Engineer: The target is phosphoribosyl-ATP pyrophosphatase from Sulfolobus acidocaldarius, an enzyme of histidine biosynthesis. The site is a helical surface, faced by a minibinder of 94 residues.

The target sequence is: MSDNVIDKLYSIILDRMKTMKEGSYTVELIKRGKHYVAQKVGEESTEAIIASLVESQQRFVEEVSDLIYHLLVLMALENVTPQDVYKELERRMKK

The starting binder is: GAAQKQAIMEAVARSAALAIRALRENKGDPKIQAGMTFMMQELAGLLIKASASDDIAEMRRSAEGAFGRMKSEHPDFADYFERHERELMKLFEQ

Folding the sequences together gives this model.
């Protein structure tokens, strides 16, 4: 769980926020700010809906991956970690 | 029929994708950001409704409603919205 792809990707995003590495798409998102990233989440959500309803499974995988990535960037800007989300999901599972 | 429903859904999806493309190509334009975001959201909703039903008359009413709201809320893009609406409405005229 803690070493999964979601955790690794989030760590990369945090590193980009710290270093502000030139040429990074993640850094461009961060520089534009929370409202811009929230719009990207909306865009990728719509692309995933389109892929699901009128395209293909492969396109859907691609768009869901894009959606997850942008959600993680937005979470980083909100100081929300994947662990915060896992905890809430586990609470809803009634473990 | 099923062919007509599919053509309608594909046209709606194509218009939504073009709105998203406009957002990506015009990041610094607040009017485009607001207008195309609204279009994207309306068309996503329309696509979902169309997928859940075979009622072509209801799909037409929903499309007219969606484009009506787009033109009312973002009149600067009324001509753009009407071009997309006109192409979509041809598919209801079988």
């Amino acid at each position: 769980m803690s070493d999964n792809v979601i955790d690794k990707l989030y760590s990369i995003i945090l590193d980009r926020m710290k270093t502000m590495k030139e040429g990074s798409y993640t850094v461009e998102l961060i520089k534009r700010g929370k409202h811009y990233v929230a719009q990207k989440v909306g865009e990728e959500s719509t692309e995933a809906i389109i892929a699901s309803l009128v395209e293909s499974q492969q396109r859907f995988v691609e768009e869901v991956s894009d959606l997850i990535y942008h959600l993680l960037v937005l979470m980083a800007l909100e100081n929300v970690t994947p662990q915060d989300v896992y905890k809430e999901l586990e609470r809803r599972m009634k473990k | 029929g099923a062919a007509q429903k599919q053509a309608i859904m594909e046209a709606v999806a194509r218009s939504a994708a073009l709105a998203i493309r406009a957002l990506r190509e015009n990041k610094g334009d607040p009017k485009i950001q607001a207008g195309m975001t609204f279009m994207m959201q309306e068309l996503a909703g329309l696509l979902i409704k169309a997928s859940a039903s075979d009622d072509i008359a209801e799909m037409r009413r929903s499309a007219e409603g969606a484009f009506g709201r787009m033109k009312s809320e973002h009149p600067d893009f009324a001509d753009y919205f009407e071009r997309h609406e006109r192409e979509l409405m041809k598919l209801f005229e079988q």

How do they meet?

Analyst: Everything said here about binding, structures and outcomes alike, is computed rather than measured. The target offers an acidic cluster at Glu43, Glu44 and Glu47, with Arg32 and Tyr36 on one side and hydrophobic Ile49, Ile50, Leu53 and Val54 on the other. The binder covers these with its first two helices and the loop between them. This design is the baseline until a mutant scores above it.

Engineer: What happens on changing the binder's glutamine 33 to histidine and alanine 44 to leucine?

Analyst: That mutant scores below the baseline. Both positions are in helix 2, where Gln33 hydrogen-bonds to the target's Gln39 and Ala44 grazes its Thr46. The mutant cannot be placed reliably, so its contacts are unknown, and either change could be responsible.

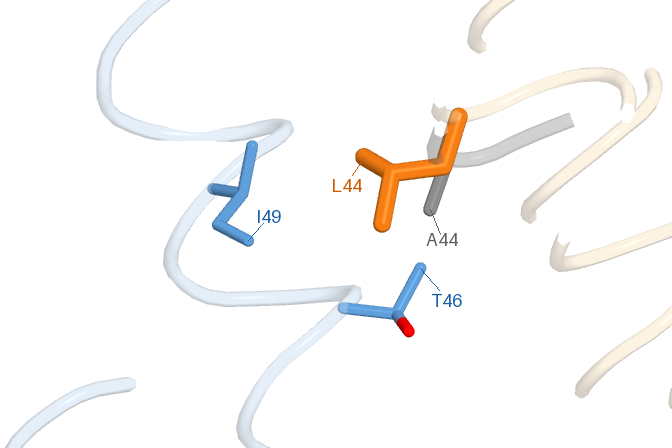
Alanine 44 to leucine beside target Thr46 and Ile49, with the old side chain gray, the new one orange and target residues blue. Only one of the repeated predictions is pictured each time, with dashes for its possible hydrogen bonds; some don't hold up in repeat predictions, and the text doesn't count them.

Engineer: And leucine 23 to glycine with methionine 40 to glycine?

Analyst: The pair is expected to reduce affinity. Leu23 in helix 1 rests against the target's Glu43, while Met40 in helix 2 covers its Gly42, Glu43 and Thr46. No dependable arrangement emerges afterward. Glycine removes both side chains and may also loosen the helices.

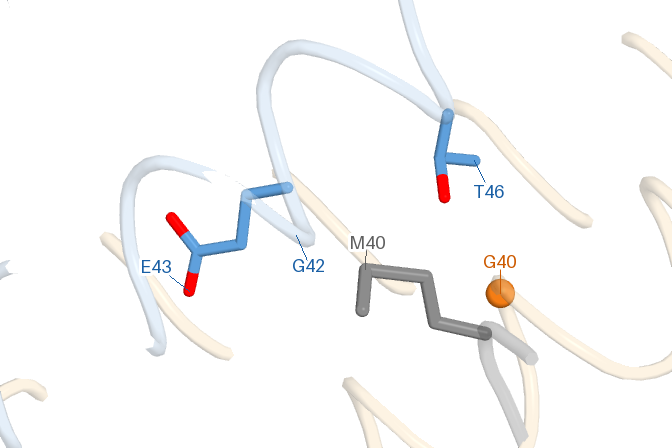
Methionine 40 to glycine, with target Gly42, Glu43 and Thr46.

Engineer: What about alanine 17 to lysine with alanine 44 to leucine?

Analyst: It scores about level with the baseline, so neither change is kept. Ala17 in helix 1 only brushes the target's Ile50. Lys17 packs against it and forms salt bridges to target Glu47 and Glu55, though near the positive Arg59. Leu44 meets target Thr46 and Ile49, and binder Lys27 gains a hydrogen bond to target Tyr36. However, the binder's Ala13, Met40 and Ile48 lose their packing on Ile50, Gly42 and Ile49 respectively, which may cancel the gains.

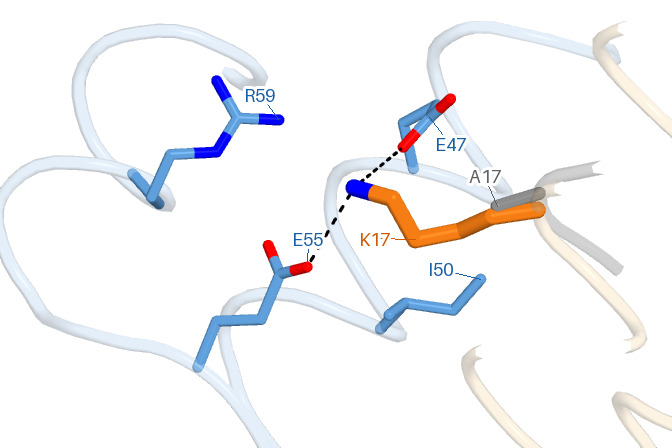
Alanine 17 to lysine among target Glu47, Ile50, Glu55 and Arg59.

Engineer: How does lysine 27 to proline fare alongside glutamate 73 to lysine?

Analyst: Predicted affinity is essentially unchanged, and the baseline stays. In the loop, Lys27 lies against the target's Arg32 and Tyr36, whereas Pro27 keeps only Arg32. Binder position 73, in helix 3, has no lasting contact either way. The loop appears to tolerate proline.

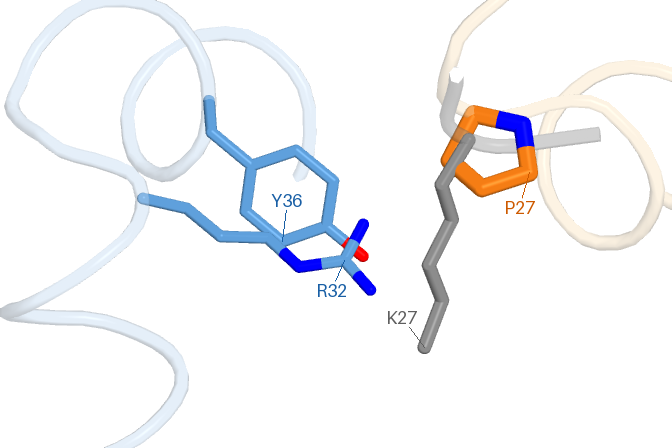
Lysine 27 to proline near target Arg32 and Tyr36.

Engineer: Suppose lysine 27 to proline comes with isoleucine 20 to leucine.

Analyst: Then the design is predicted to bind more weakly. Ile20 in helix 1 sits on the target's Glu43, Thr46 and Glu47, and the mutant's placement is uncertain. Since Pro27 is tolerated in the previous mutant, suspicion falls on Leu20, whose different branching may fit less well.

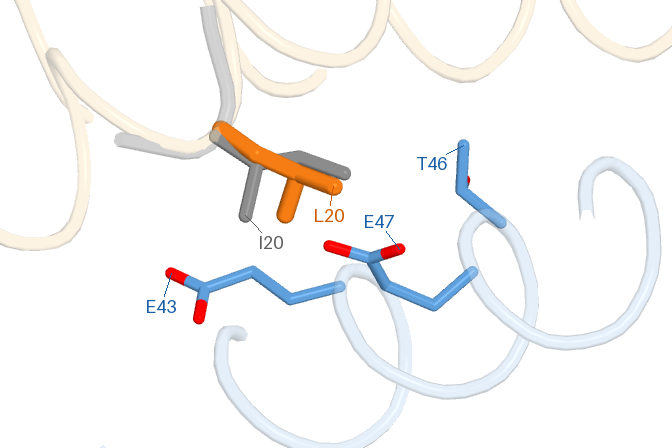
Isoleucine 20 to leucine against target Glu43, Thr46 and Glu47.

Engineer: What of leucine 47 to isoleucine and serine 51 to valine?

Analyst: This one scores far below the baseline. On helix 2, Leu47 contacts the target's Ile50 and Leu53, and Ser51 also touches Leu53. Both replacements branch next to the backbone, which could crowd this patch or strain the helix, but there is no trustworthy complex to confirm that.

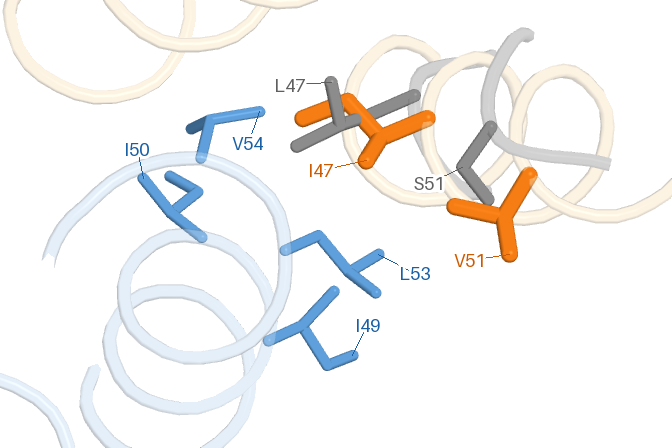
Leucine 47 to isoleucine and serine 51 to valine, facing target Ile49, Ile50, Leu53 and Val54.

Engineer: And alanine 44 to asparagine with serine 51 to tryptophan?

Analyst: Weaker binding is predicted. The small original side chains lie by the target's Thr46 and Leu53 respectively, and where their replacements sit is unresolved. Asparagine may be costly to bury, or tryptophan may need more room than there is.

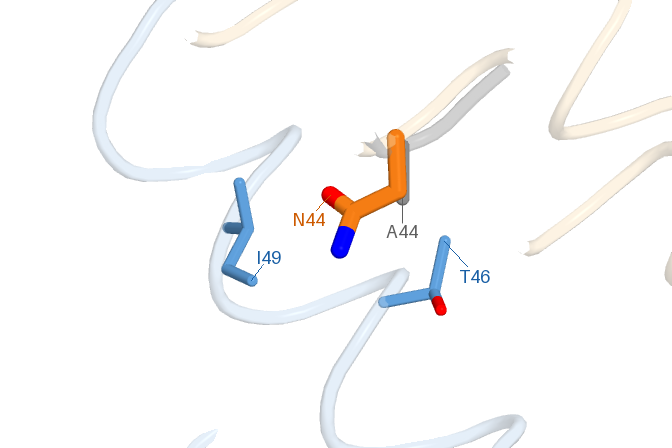
Alanine 44 to asparagine next to target Thr46 and Ile49.

Engineer: How about alanine 13 to phenylalanine and serine 51 to phenylalanine?

Analyst: Together they are expected to reduce affinity sharply. Ala13 in helix 1 fits against the target's Ile50, as Ser51 does against its Leu53. The mutant has no convincing docked position. Aromatic rings suit hydrophobic surfaces in general, but here they may hold the helices away from the target.

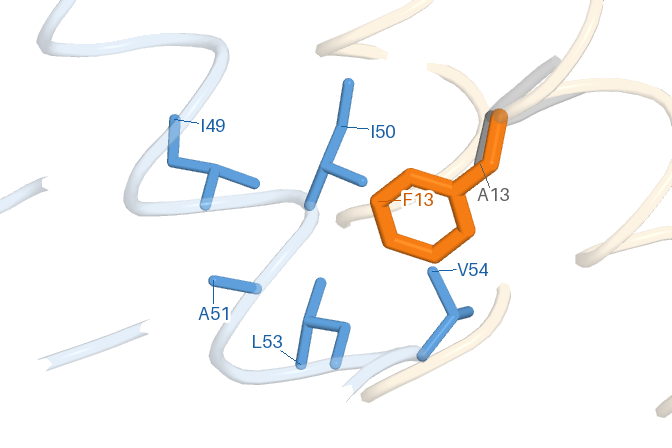
Alanine 13 to phenylalanine, overlaid on the earlier design's pose, near target Ile50, Leu53 and Val54.

Engineer: What does lysine 27 to proline do together with glycine 28 to aspartate?

Analyst: It scores above the baseline, and both changes are carried forward. Pro27 retains the packing on the target's Arg32 and Tyr36. Gly28 has no stable partner, but Asp28 forms a salt bridge with that arginine. The new charge pair is a plausible source of the gain, although proline may help by stiffening the loop.

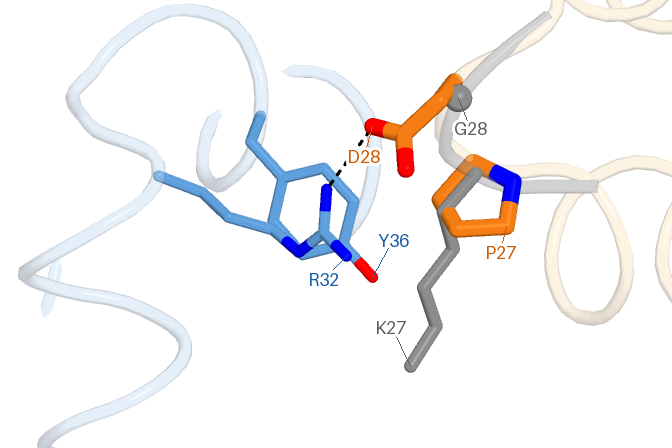
Lysine 27 to proline and glycine 28 to aspartate, with target Arg32 and Tyr36.

Engineer: From that new baseline, what follows from alanine 13 to threonine and leucine 23 to tyrosine?

Analyst: The mutant is predicted to bind much more weakly. Ala13 and Leu23 normally touch the target's Ile50 and Glu43 respectively. Both changes add bulk to the contact face of helix 1, so crowding is possible, though the modelled complex is too uncertain to show it.

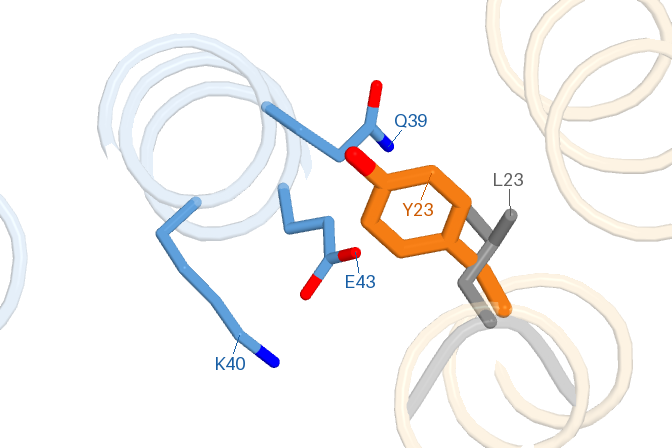
Leucine 23 to tyrosine, superimposed on the earlier design's pose, by target Gln39, Lys40 and Glu43.

Engineer: And if leucine 23 to tyrosine is paired with alanine 16 to isoleucine?

Analyst: That also scores far below the baseline. Ala16 in helix 1 just reaches the target's Ile50, and neither new side chain can be located with confidence. Tyr23 is the shared suspect, but it is not separated from its partner in either mutant.

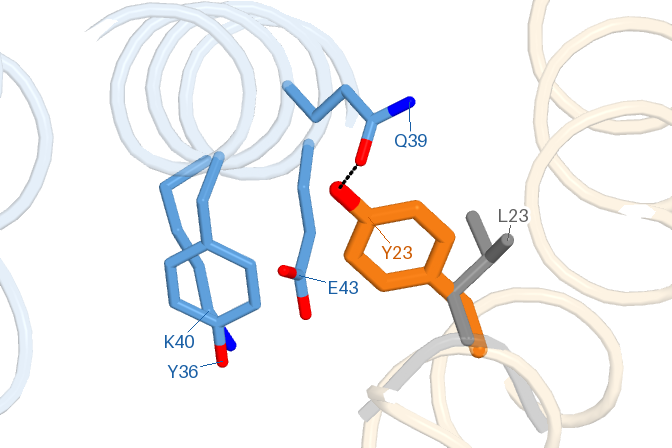
Leucine 23 to tyrosine amid target Tyr36, Gln39, Lys40 and Glu43.

Engineer: What about leucine 23 to histidine with aspartate 28 to glutamate?

Analyst: These changes are expected to reduce affinity. His23 still packs against the target's Glu43 and adds a hydrogen bond to it, but binder Arg24 loses its salt bridge to the same residue. Glu28 no longer pairs with target Arg32, suggesting that length matters as well as charge. The binder's Ala13 and Met40 also lose contact with target Ile50 and Gly42.

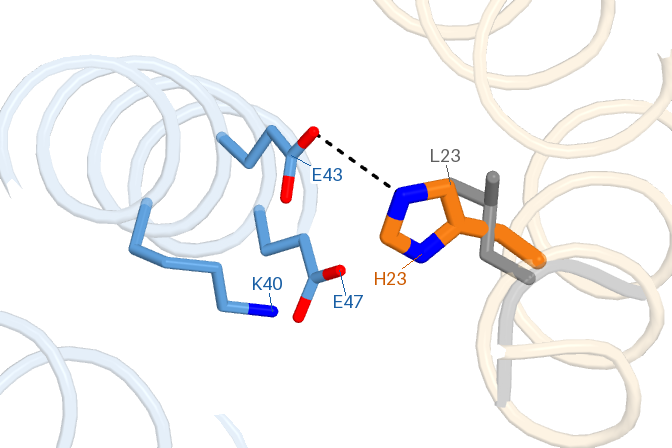
Leucine 23 to histidine near target Lys40, Glu43 and Glu47, with the old binder overlaid on the new pose.

Engineer: How do arginine 24 to alanine and isoleucine 48 to asparagine compare?

Analyst: Far weaker binding is predicted. Arg24 in helix 1 bridges the target's Glu43, Glu44 and Glu47, despite its nearby Lys40, and Ile48 in helix 2 leans on target Ile49. Alanine cannot make those salt bridges, and asparagine is a poor hydrophobic partner. Both may contribute, and the mutant has no well-defined binding position.

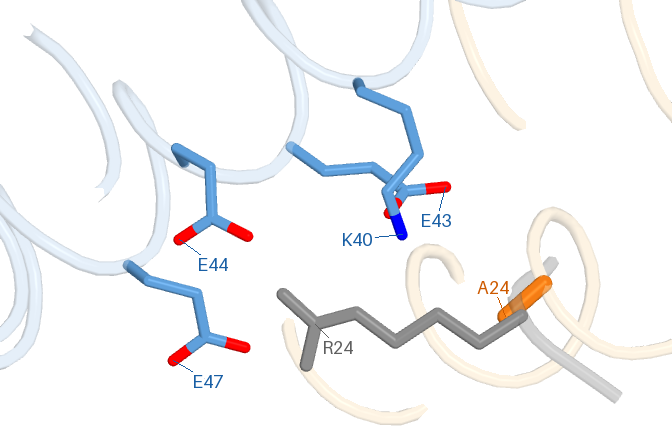
Arginine 24 to alanine opposite target Lys40, Glu43, Glu44 and Glu47.

Engineer: And leucine 23 to valine with isoleucine 48 to lysine?

Analyst: It falls far below the baseline. Valine may be too short to reach the target's Glu43 as leucine does, while lysine puts a charge where isoleucine meets target Ile49. These are inferences from the old contacts, since the new ones cannot be trusted.

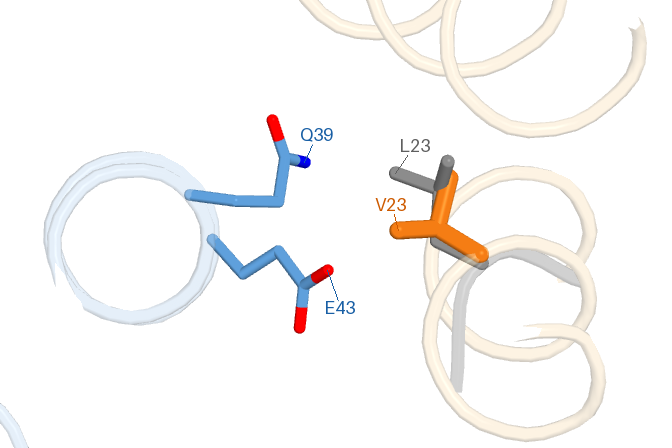
Leucine 23 to valine, placed on the earlier design's pose, beside target Gln39 and Glu43.

Engineer: What happens with isoleucine 20 to lysine and leucine 23 to tyrosine?

Analyst: The design is predicted to bind more weakly, and it shifts on the target. Of Ile20's partners, Lys20 keeps only Glu47, and it pairs with target Glu63 while approaching the like-charged Arg59. Tyr23 stays on target Glu43. The binder's Ala44 and Leu47 gain packing on target Ile50 and Val54, but its Ala13 leaves Ile50 and its Arg24 loses the bridge to Glu43. The new contacts apparently do not repay those lost.

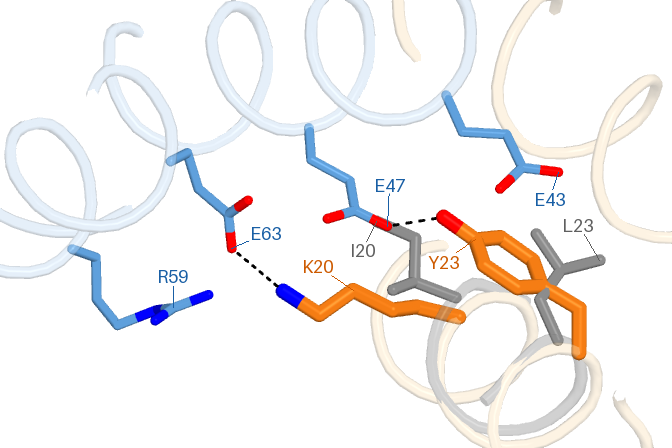
Isoleucine 20 to lysine and leucine 23 to tyrosine, with target Glu43, Glu47, Arg59 and Glu63 and the old binder fitted to the new pose.

Engineer: How about isoleucine 20 to tyrosine and serine 51 to asparagine?

Analyst: A large reduction in affinity is expected. Tyrosine may overfill Ile20's place by the target's Glu43, Thr46 and Glu47, and asparagine brings a larger polar group toward its Leu53. Without a credible structure, the cause stays open.

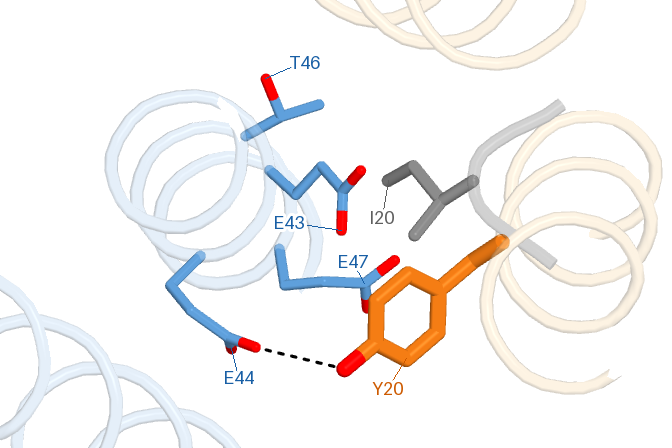
Isoleucine 20 to tyrosine at target Glu43, Glu44, Thr46 and Glu47.

Engineer: And proline 27 to glutamate with isoleucine 48 to tryptophan?

Analyst: This mutant scores far below the baseline. Pro27 lies against the target's Arg32 and Tyr36, and Ile48 against its Ile49. Glutamate could in principle pair with the arginine, but no reliable pose supports that. A looser loop or an oversized ring might explain the drop.

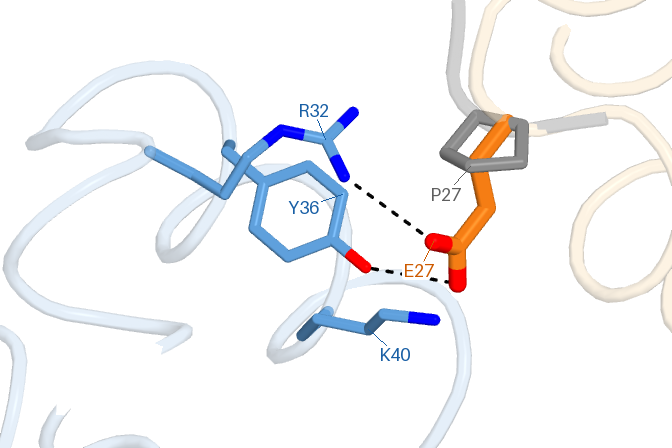
Proline 27 to glutamate near target Arg32, Tyr36 and Lys40.

Engineer: What about glycine 1 to serine and methionine 40 to lysine?

Analyst: Binding is predicted to be much weaker. Binder position 1 has no persistent contact in either form, which points toward Lys40. It trades methionine's packing on target Gly42, Glu43 and Thr46 for a salt bridge to Glu47, and the binder moves. Its Ala13 slides from target Ile50 to Leu53, and its Ala16 and Ala17 settle on Ile50 and Glu55. Meanwhile, binder Met9 and Ile20 lose target Val54 and Thr46.

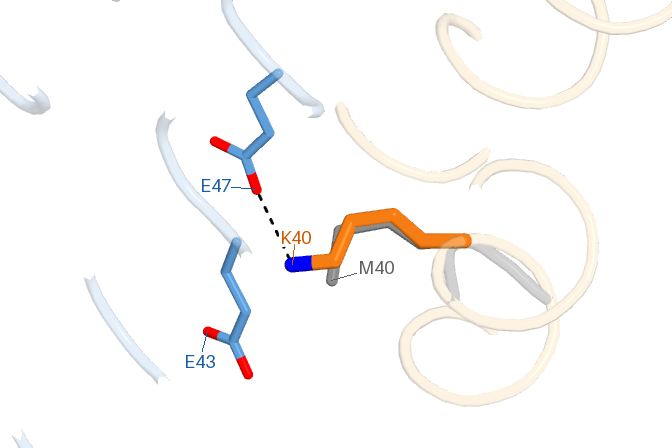
Methionine 40 to lysine by target Glu43 and Glu47, with the old binder superimposed on the new pose.

Engineer: And alanine 17 to lysine with isoleucine 48 to valine?

Analyst: The pair is expected to enhance affinity greatly, and both changes are kept. Where Ala17 skims the target's Ile50, Lys17 packs against it and bridges Glu47 and Glu55, despite target Arg59 close by. Val48 gives up isoleucine's packing for light contact with target Ile49 and Leu53, and binder Met40 loses target Gly42. Lysine seems well suited, with a hydrocarbon stem and a positive tip. Yet it makes the same contacts alongside Leu44 without a net gain, so the credit belongs to the combination.

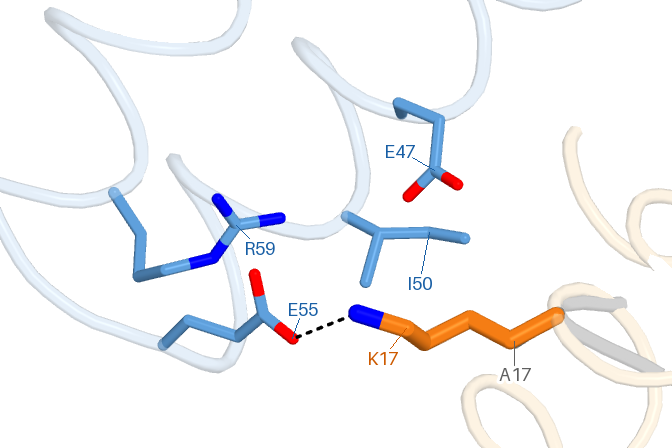
Alanine 17 to lysine, with target Glu47, Ile50, Glu55 and Arg59.

Engineer: Which design comes out best overall?

Analyst: That one, which scores far above the start. It carries alanine 17 to lysine, lysine 27 to proline, glycine 28 to aspartate and isoleucine 48 to valine.

Its sequence is: GAAQKQAIMEAVARSAKLAIRALRENPDDPKIQAGMTFMMQELAGLLVKASASDDIAEMRRSAEGAFGRMKSEHPDFADYFERHERELMKLFEQ

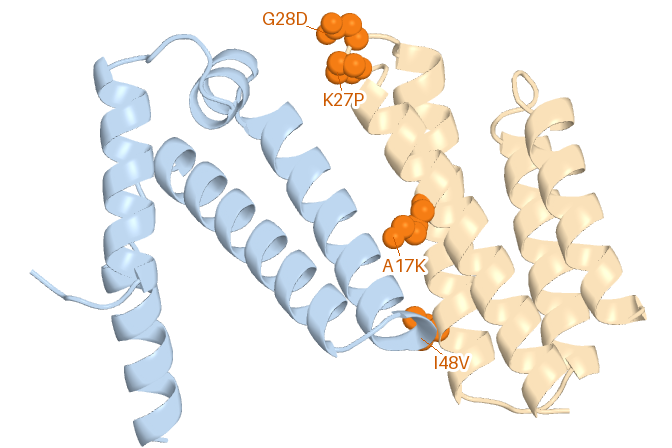
The final complex, with the target pale blue, the binder pale orange and side chains that differ from the start as orange spheres.

Engineer: So what does this target want from a binder?

Analyst: The predictions favor complementary charges around close packing. Binder Arg24 serves the target's Glu43, Glu44 and Glu47, binder Lys17 its Glu47 and Glu55, and binder Asp28, next to Pro27, its Arg32. Binder Thr37 supplies a hydrogen bond to target Gln39 in the final design. Nonpolar Ile20, Leu23 and Met40 on the binder cover the surface around target Glu43 and Thr46. The target's hydrophobic patch takes the binder's Met9 and Leu47, with small residues at 13 and 51, while valine suffices at 48.

They disfavor bulk at binder positions 13 and 51, replacements for Ile20, Leu23 or Arg24, and polar or very large residues at 48, though each warning comes from paired changes. They also argue against adding charge wherever an acid is near: mutants with lysine at 20 or 40 gain a salt bridge, but shift on the target and score below the baseline.